# Reading the interface of a minibinder against a Nudix hydrolase domain

Our target was a Nudix hydrolase domain-containing protein from Candidatus Gottesmanbacteria.

The target sequence, possibly one domain of that protein: MDKNFKYCPRCRTRIIQINRGKELSCEKCGFYYYRNAAPTVAAILVNSKREILLVKRKFPPYKNYWDLPGGFVDDNENLEKALVREVREELNIILDSYGYIGSATDSYPYKGIIYKTIVAVYTSTIEDKITLGDDVVDYCFFPKNNFPNPQFAFPGLAKVVEKYINQNISP

The starting design, a helical minibinder of 72 residues: SEFTPEERARLEEIFRYMYENDREFLEEIFGKPLVNALWKAYQNGTMTEDQYSPLEWLFGDAQTPQEFVDRI

Modelled complex:
């Protein structure tokens, strides 16, 4: 039973939780919702020195921690469109090539609620000038042997980055 | 500072309880490196604003360890 879901968001009648809380159903108005991890994307962007670009988060959760460029997938876009949009918004870079390398789940704690996310991770090489968007406060290129734990946000994402580093872009 | 002494004490109390009674829960949320750094800073009395912030995000406005446990 998920204690965050007491009432139907449409008609405010008590909500029914089905399938161990995975499904929300309202008997009065017919509202139905299948609960999923929220989809996100992230980019491992590598410069000519093979260093990984990280951005410093501006807002909670993980304010002032290092992160990969990325964010939530919006309605009406796929993972790749979200990736290109987020990189453009955060870094002012137009990605024209990228490769999928894996995914992870993470917890997203905010104001006492634990949300769940899934991140699709892509890699690309960049030589572009970085101009930060409004929602990041800083950036840095990190050598692969100097990854900034414990100051890296999201441990699931960190495992994908560590796997990438250890495999040297292996299949 | 963003946290009052009372808020710091509250967050530390819940953190200590969770670390001592369900460390795996904290590690699933934050990962072992961050949990280890938070515990070391707590033991040394050297927690920074950026170290209290994760506790605030997770614990929210829970006033006691039992109140937090009851929510999860």

The site was rich in proline, tyrosine and lysine. It took in the target stretches P60 to Y65 and S107 to K116, along with K3, P150 and P155. The binder met it mainly with helices 2, 3 and 4.

Every structure and binding outcome here was predicted by computer, and none was measured. Each design was built on the best one so far, the incumbent, and compared with it.

## 1. L34Y

We began in binder helix 3 with L34Y, where the leucine rested against target Y65 and P150. With L34Y, the binder likely ranked far below the incumbent. The variant could not be placed reliably on the target, so there were no new contacts to inspect. Tyrosine may have been too large for that space.

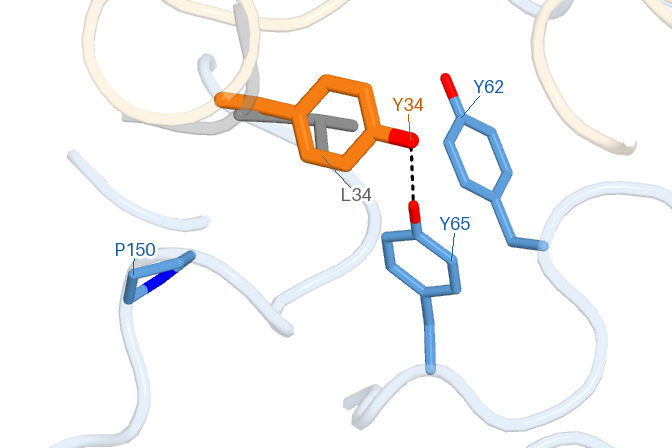
Binder L34Y beside target Y62, Y65 and P150, with the old side chain in gray, the new one in orange and target residues in blue. These views use one predicted model apiece and draw its polar contacts as dashes; the discussion ignores those that don't recur across predictions.

## 2. E28Y

Next came E28Y in helix 2, where the glutamate only brushed target S107, K116 and P155. The variant gave a large loss of predicted affinity. The tyrosine hydrogen-bonded to target K116, but binder L34 came away from target P150. Perhaps the new bond could not make up for that lost packing, or for removing a negative charge near a lysine.

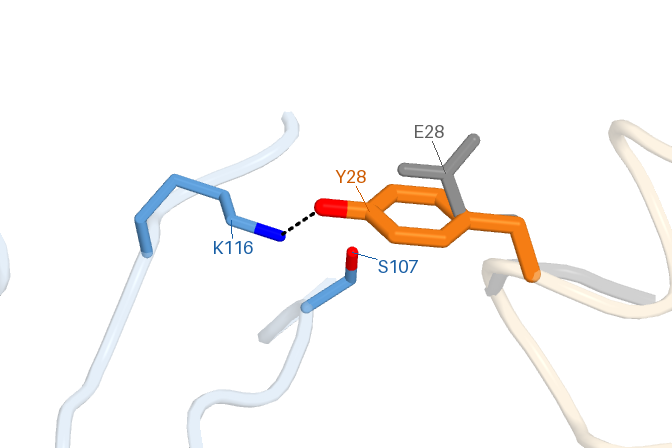
Binder E28Y with target S107 and K116.

## 3. E49D

E49D shortened an acidic side chain in helix 4 that had no lasting contact with the target. For this substitution, the computed binding verdict was favorable. The aspartate found no regular partner either, so the contacts did not explain the gain. E49D was carried forward in the new incumbent.

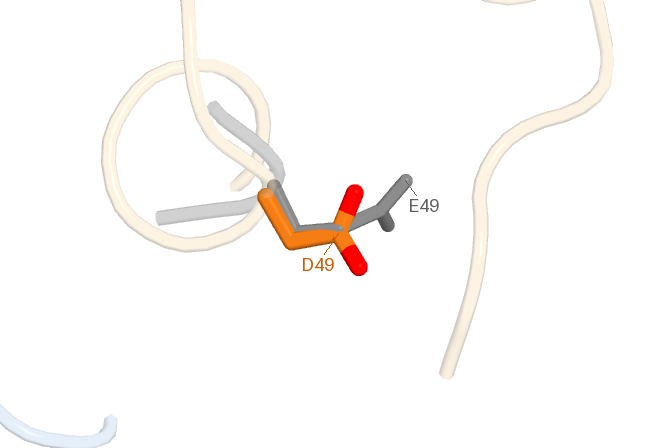
Binder E49D, with no target residue near enough to draw.

## 4. L34Y

L34Y returned, now alongside D49, again replacing the leucine that lay against target Y65 and P150. As a variant of the incumbent, it was predicted to be a much weaker binder. Once more no dependable binding geometry emerged, consistent with a ring and hydroxyl that needed more room than this spot offered.

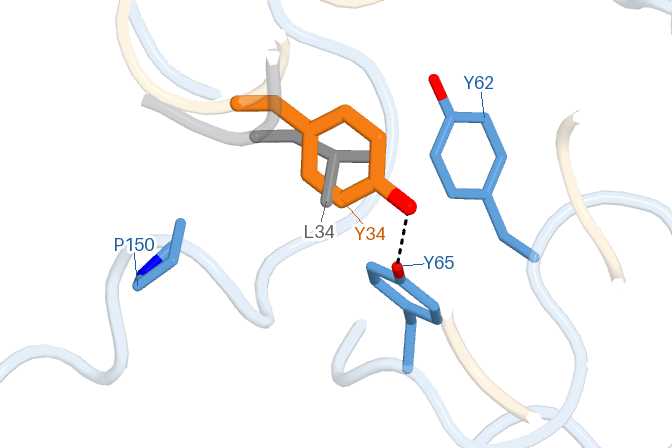
Binder L34Y with target Y62, Y65 and P150.

## 5. L58F

In helix 4, L58F put an aromatic ring in place of the leucine touching target P109 and I114. With the binder carrying L58F, its affinity was expected to fall sharply. Phenylalanine kept both partners and added packing and a backbone-to-backbone hydrogen bond with target G112. Among other shifts, though, binder W57 lost its own backbone bond to G112 and its packing on target K111. The ring seems to have gained contacts at its neighbor's expense.

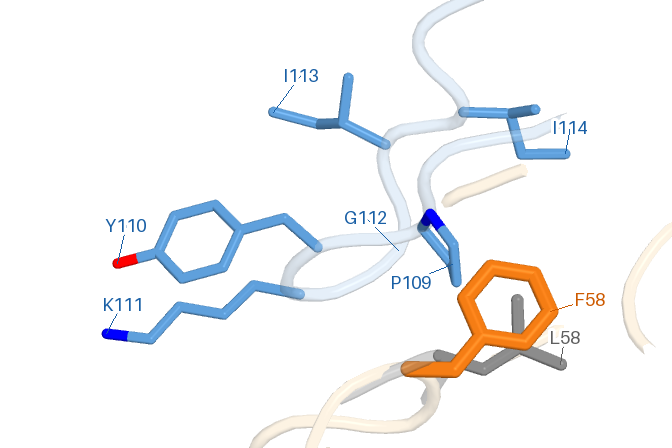
Binder L58F with the target stretch from P109 to I114.

## 6. P54V

One turn earlier in that helix, P54V replaced a proline that sat against target Y65. With P54V, the binder's modelled grip on the target was far worse. No trustworthy pose was found. Proline rings often lie well against aromatic faces and also constrain the backbone, so valine might have disturbed either the fit or the helix shape.

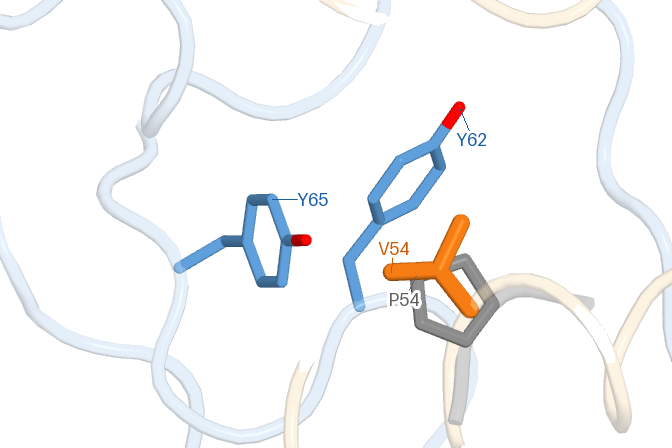
Binder P54V laid onto the earlier design's pose, with target Y62 and Y65.

## 7. E28G

E28G removed the side chain of the helix 2 glutamate, which in this incumbent just grazed target P155. With E28G, the binder likely ranked far beneath the incumbent. Glycine made only glancing contact with target S107. Binder I29 gained packing on target P109, while binder D50 and W57 lost theirs on target N64 and K111, respectively. With both a larger and a smaller replacement faring badly, the glutamate's charge or its support of the helix may have mattered.

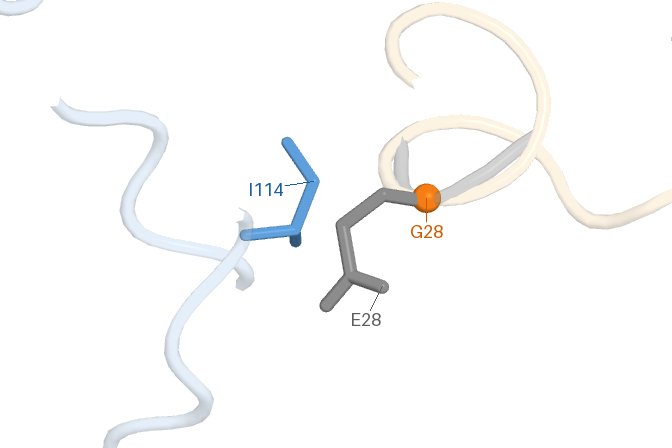
Binder E28G near target I114, with the old binder laid onto the new pose.

## 8. L34H

L34H brought a five-membered ring to the helix 3 position where leucine met target Y65 and P150. Looking at L34H, the predicted binding verdict was neutral, and the incumbent stayed. Histidine gave up P150, lay against target Y62 and Y65, and hydrogen-bonded to Y65. That looked like an even trade, and it suggested that the position could take a polar ring smaller than tyrosine's.

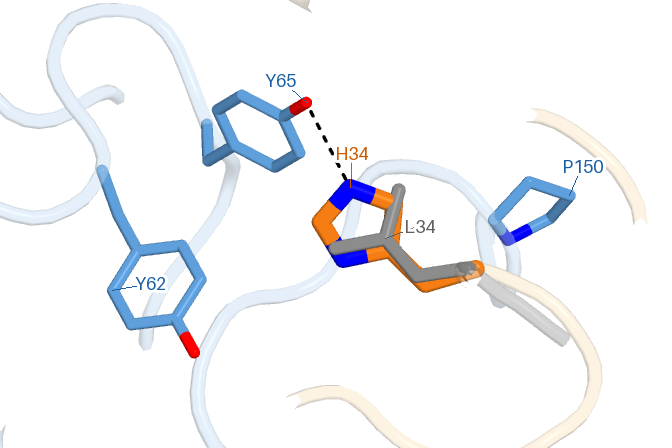
Binder L34H with target Y62, Y65 and P150.

## 9. S1R

S1R changed the binder's first residue, a loop serine with no persistent target contact. This variant of the incumbent was a weaker binder in the prediction. Arginine did not settle on the target either. Elsewhere, binder I29 and W57 gained packing, but P33 left target N149, and binder D50 lost its hydrogen bond and packing with target N64. The cost was therefore probably indirect.

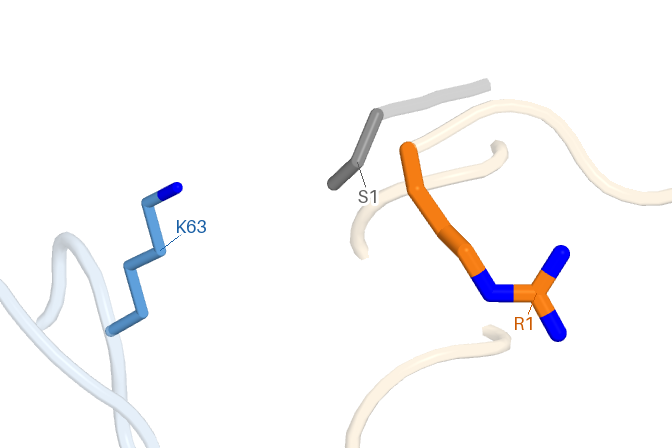
Binder S1R with target K63.

## 10. R71M

At the other end, in helix 5, R71M replaced an arginine that lightly touched target K3. With methionine there, affinity for the target was expected to fall. The new side chain leaned on target G112, so the contacts alone did not account for the loss. The missing positive charge was one possible cause.

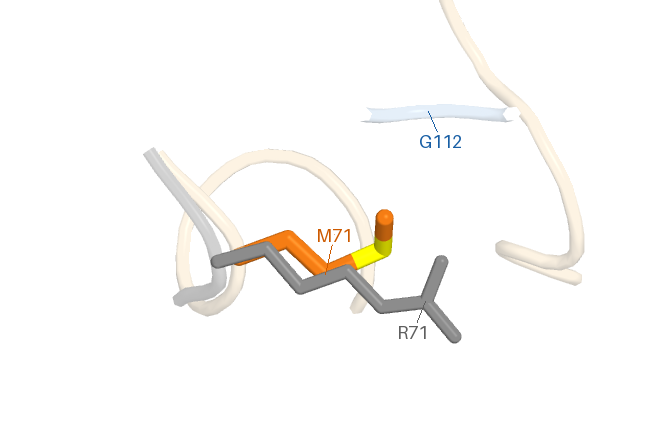
Binder R71M with target G112.

## 11. L58Y

Back in helix 4, L58Y replaced the leucine lying on target P109 and I114. With L58Y, the binder was predicted to grip the target less well. Tyrosine kept those partners, reached target Y62 and S107, and hydrogen-bonded to the S107 backbone. Binder P54 and W57 also gained packing. In helix 2, however, F25 and I29 both lost target I114, and I29 lost its backbone hydrogen bond to target Y62. As with phenylalanine, a ring here apparently displaced other binder contacts.

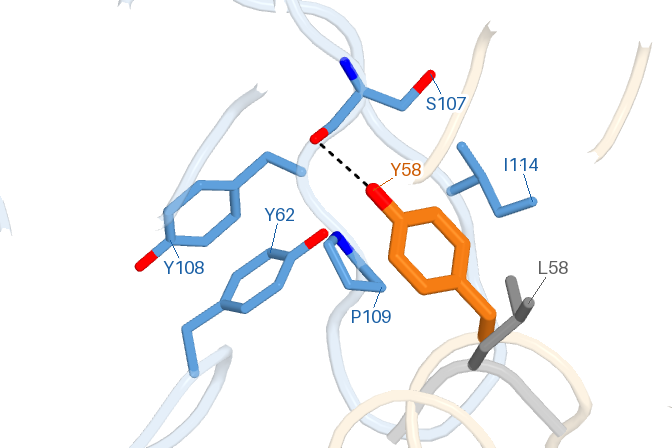
Binder L58Y with target Y62, S107, Y108, P109 and I114.

## 12. L58I

L58I swapped that same leucine, still against target P109 and I114, for its isomer. With L58I, the binder likely ranked far below the incumbent. Isoleucine held P109 but missed I114, and binder P33 lost target N149. Since isoleucine branches closer to the backbone, this position probably needed leucine's particular shape as well as its hydrophobicity.

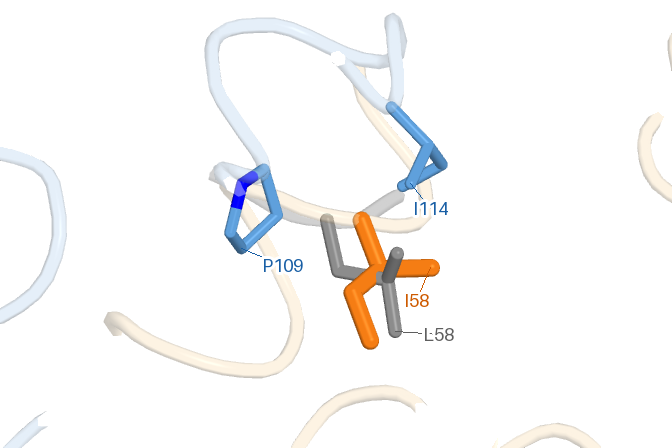
Binder L58I with target P109 and I114.

## 13. I29V+D50N+W57Y

This design combined I29V+D50N+W57Y. In helix 2, I29 touched target S107 and I114 and made a backbone hydrogen bond to Y62. In helix 4, D50 packed against and hydrogen-bonded to target N64, with a backbone bond to Y65. Binder W57 lay across target P60, Y110 and K111, its backbone bonded to those of K111 and G112.

The variant brought a gain in predicted affinity, and all three substitutions entered the incumbent. N50 and Y57 reproduced their predecessors' contacts, while V29 kept all but target I114. None of the three added a contact to explain the gain, and because they arrived together, none could be given the credit.

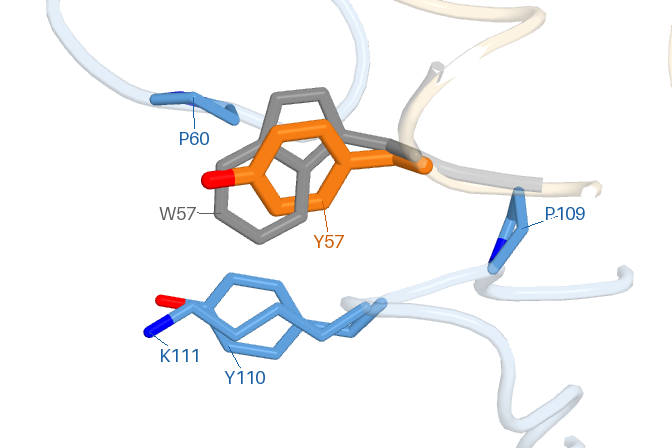
Binder W57Y with target P60, P109, Y110 and K111.

## 14. F25H+S53D+L58Y

F25H+S53D+L58Y also spanned helices 2 and 4. Binder F25 rested on target I114, S53 skimmed target K63, and L58 covered target P109 and I114. For this combination, the computed binding verdict was strongly unfavorable. No reliable complex emerged. L58Y had already cost something alone, and a more polar residue against I114 may have added to that, but the separate contributions could not be resolved.

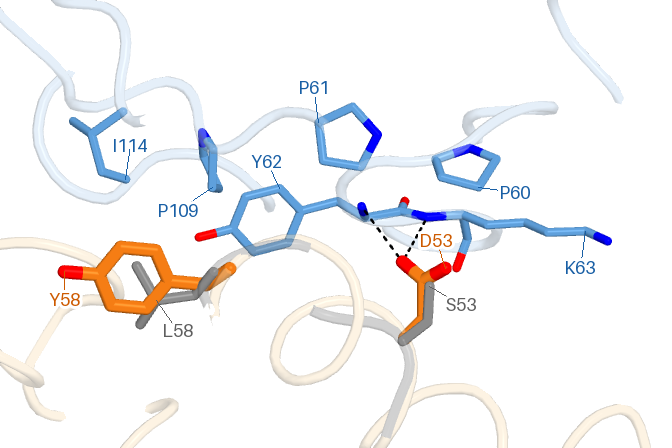
Binder S53D+L58Y with target P60 to K63, P109 and I114.

## 15. R71K

R71K exchanged one basic residue for another in helix 5, where arginine made marginal contact with target K3. As a variant of the incumbent, it was predicted to be about as effective a binder, and it was not kept. Lysine touched K3 just as lightly. Set beside methionine in the earlier background, this suggested that charge mattered here more than the exact side chain.

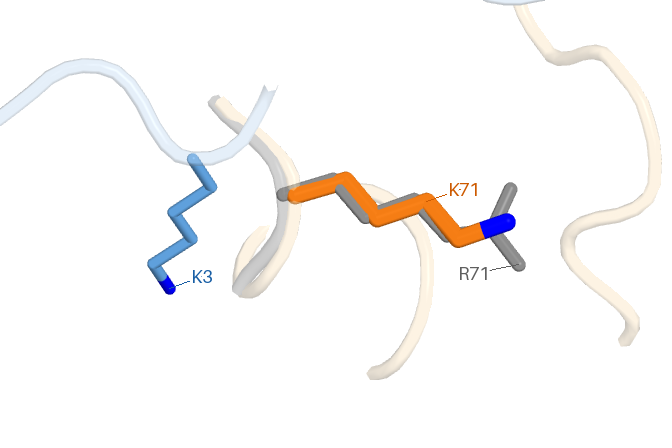
Binder R71K with target K3.

## 16. N50Q

N50Q lengthened the helix 4 amide that touched and hydrogen-bonded to target N64, at a position with a backbone bond to target Y65. With the binder carrying N50Q, its affinity was expected to hold steady, so N50 stayed. Glutamine bonded to the backbone of N64, kept the backbone bond to Y65, and moved its packing onto Y65. The longer side chain seems to have found an equivalent hold on the same strand.

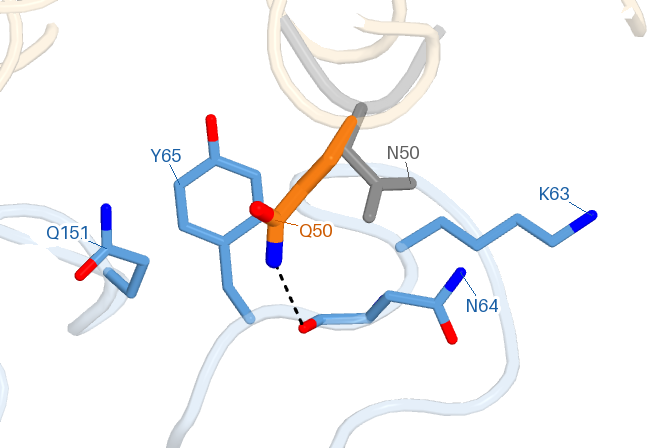
Binder N50Q with target K63, N64, Y65 and Q151.

## 17. Y57D

Y57D put a short acid in helix 4 where tyrosine lay on target P60, Y110 and K111 and shared backbone hydrogen bonds with K111 and G112. With Y57D, the binder was modelled to grip the target better, and it became the incumbent.

Aspartate preserved both backbone bonds, shifted its packing to target P61 and P109, and added a hydrogen bond to the backbone of target Y62, although binder P33 lost target N149. A carboxylate is a good acceptor for a backbone NH, and the nearby target lysines may have welcomed its charge. Those benefits plausibly outweighed the loss of the ring.

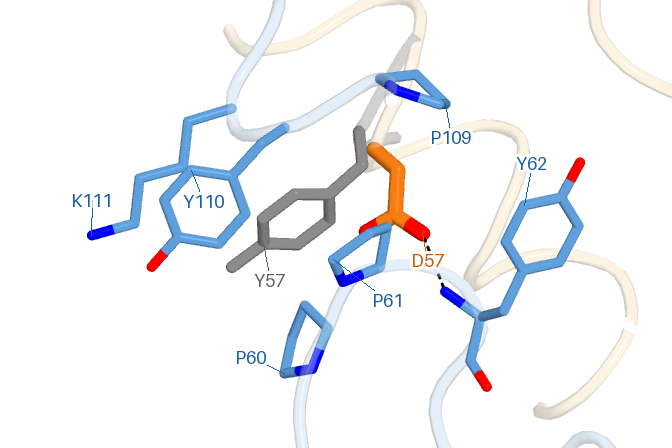
Binder Y57D with target P60 to Y62 and P109 to K111.

## The final design and what the target wants

The best design overall was design 17, carrying I29V+E49D+D50N+W57D relative to the start. It ranked far above the starting design in predicted binding, and its interface was modelled with confidence.

Its sequence: SEFTPEERARLEEIFRYMYENDREFLEEVFGKPLVNALWKAYQNGTMTDNQYSPLEDLFGDAQTPQEFVDRI

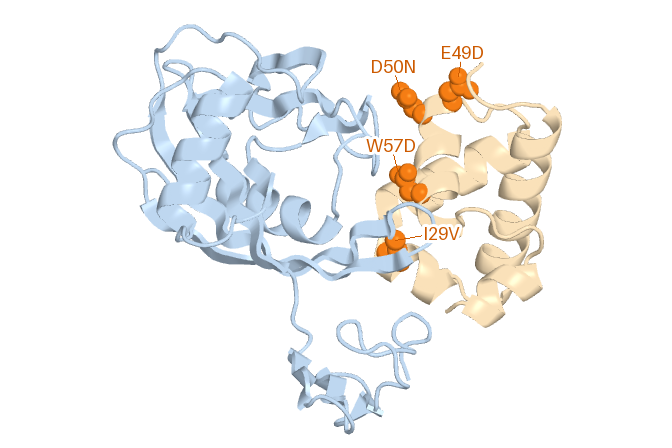
The whole final complex, with the target in pale blue, the binder in pale orange and the side chains that differ from the start as orange spheres.

So what did this target want? First, the predictions favored closely fitted nonpolar side chains: binder L58 on target P109 and I114, P54 on target Y65, and L34 on target Y65 and P150, with histidine an even alternative at 34. Around them, binder F25 met target I114, V29 and F30 engaged target Y62, and P33 and A37 covered target P150, though none of those positions was varied alone.

Second, they favored hydrogen bonds to the target's loops and strands. Aspartate did best at binder position 57, reaching the backbone of target Y62 while its own backbone held target K111 and G112. Either asparagine or glutamine served at binder position 50, beside target N64 and Y65. The final model also showed a salt bridge from binder E2 to target K63 and a backbone hydrogen bond from binder D70 to target K3, both untested.

Third, binder positions with little or no contact still counted, as the predictions preferred S1, E28, D49 and a positive charge at 71. They argued against tyrosine at 34, valine at 54, and an aromatic ring or isoleucine at 58. They also warned against judging a substitution by its own new contacts, which at 28 and 58 came with losses elsewhere in the interface.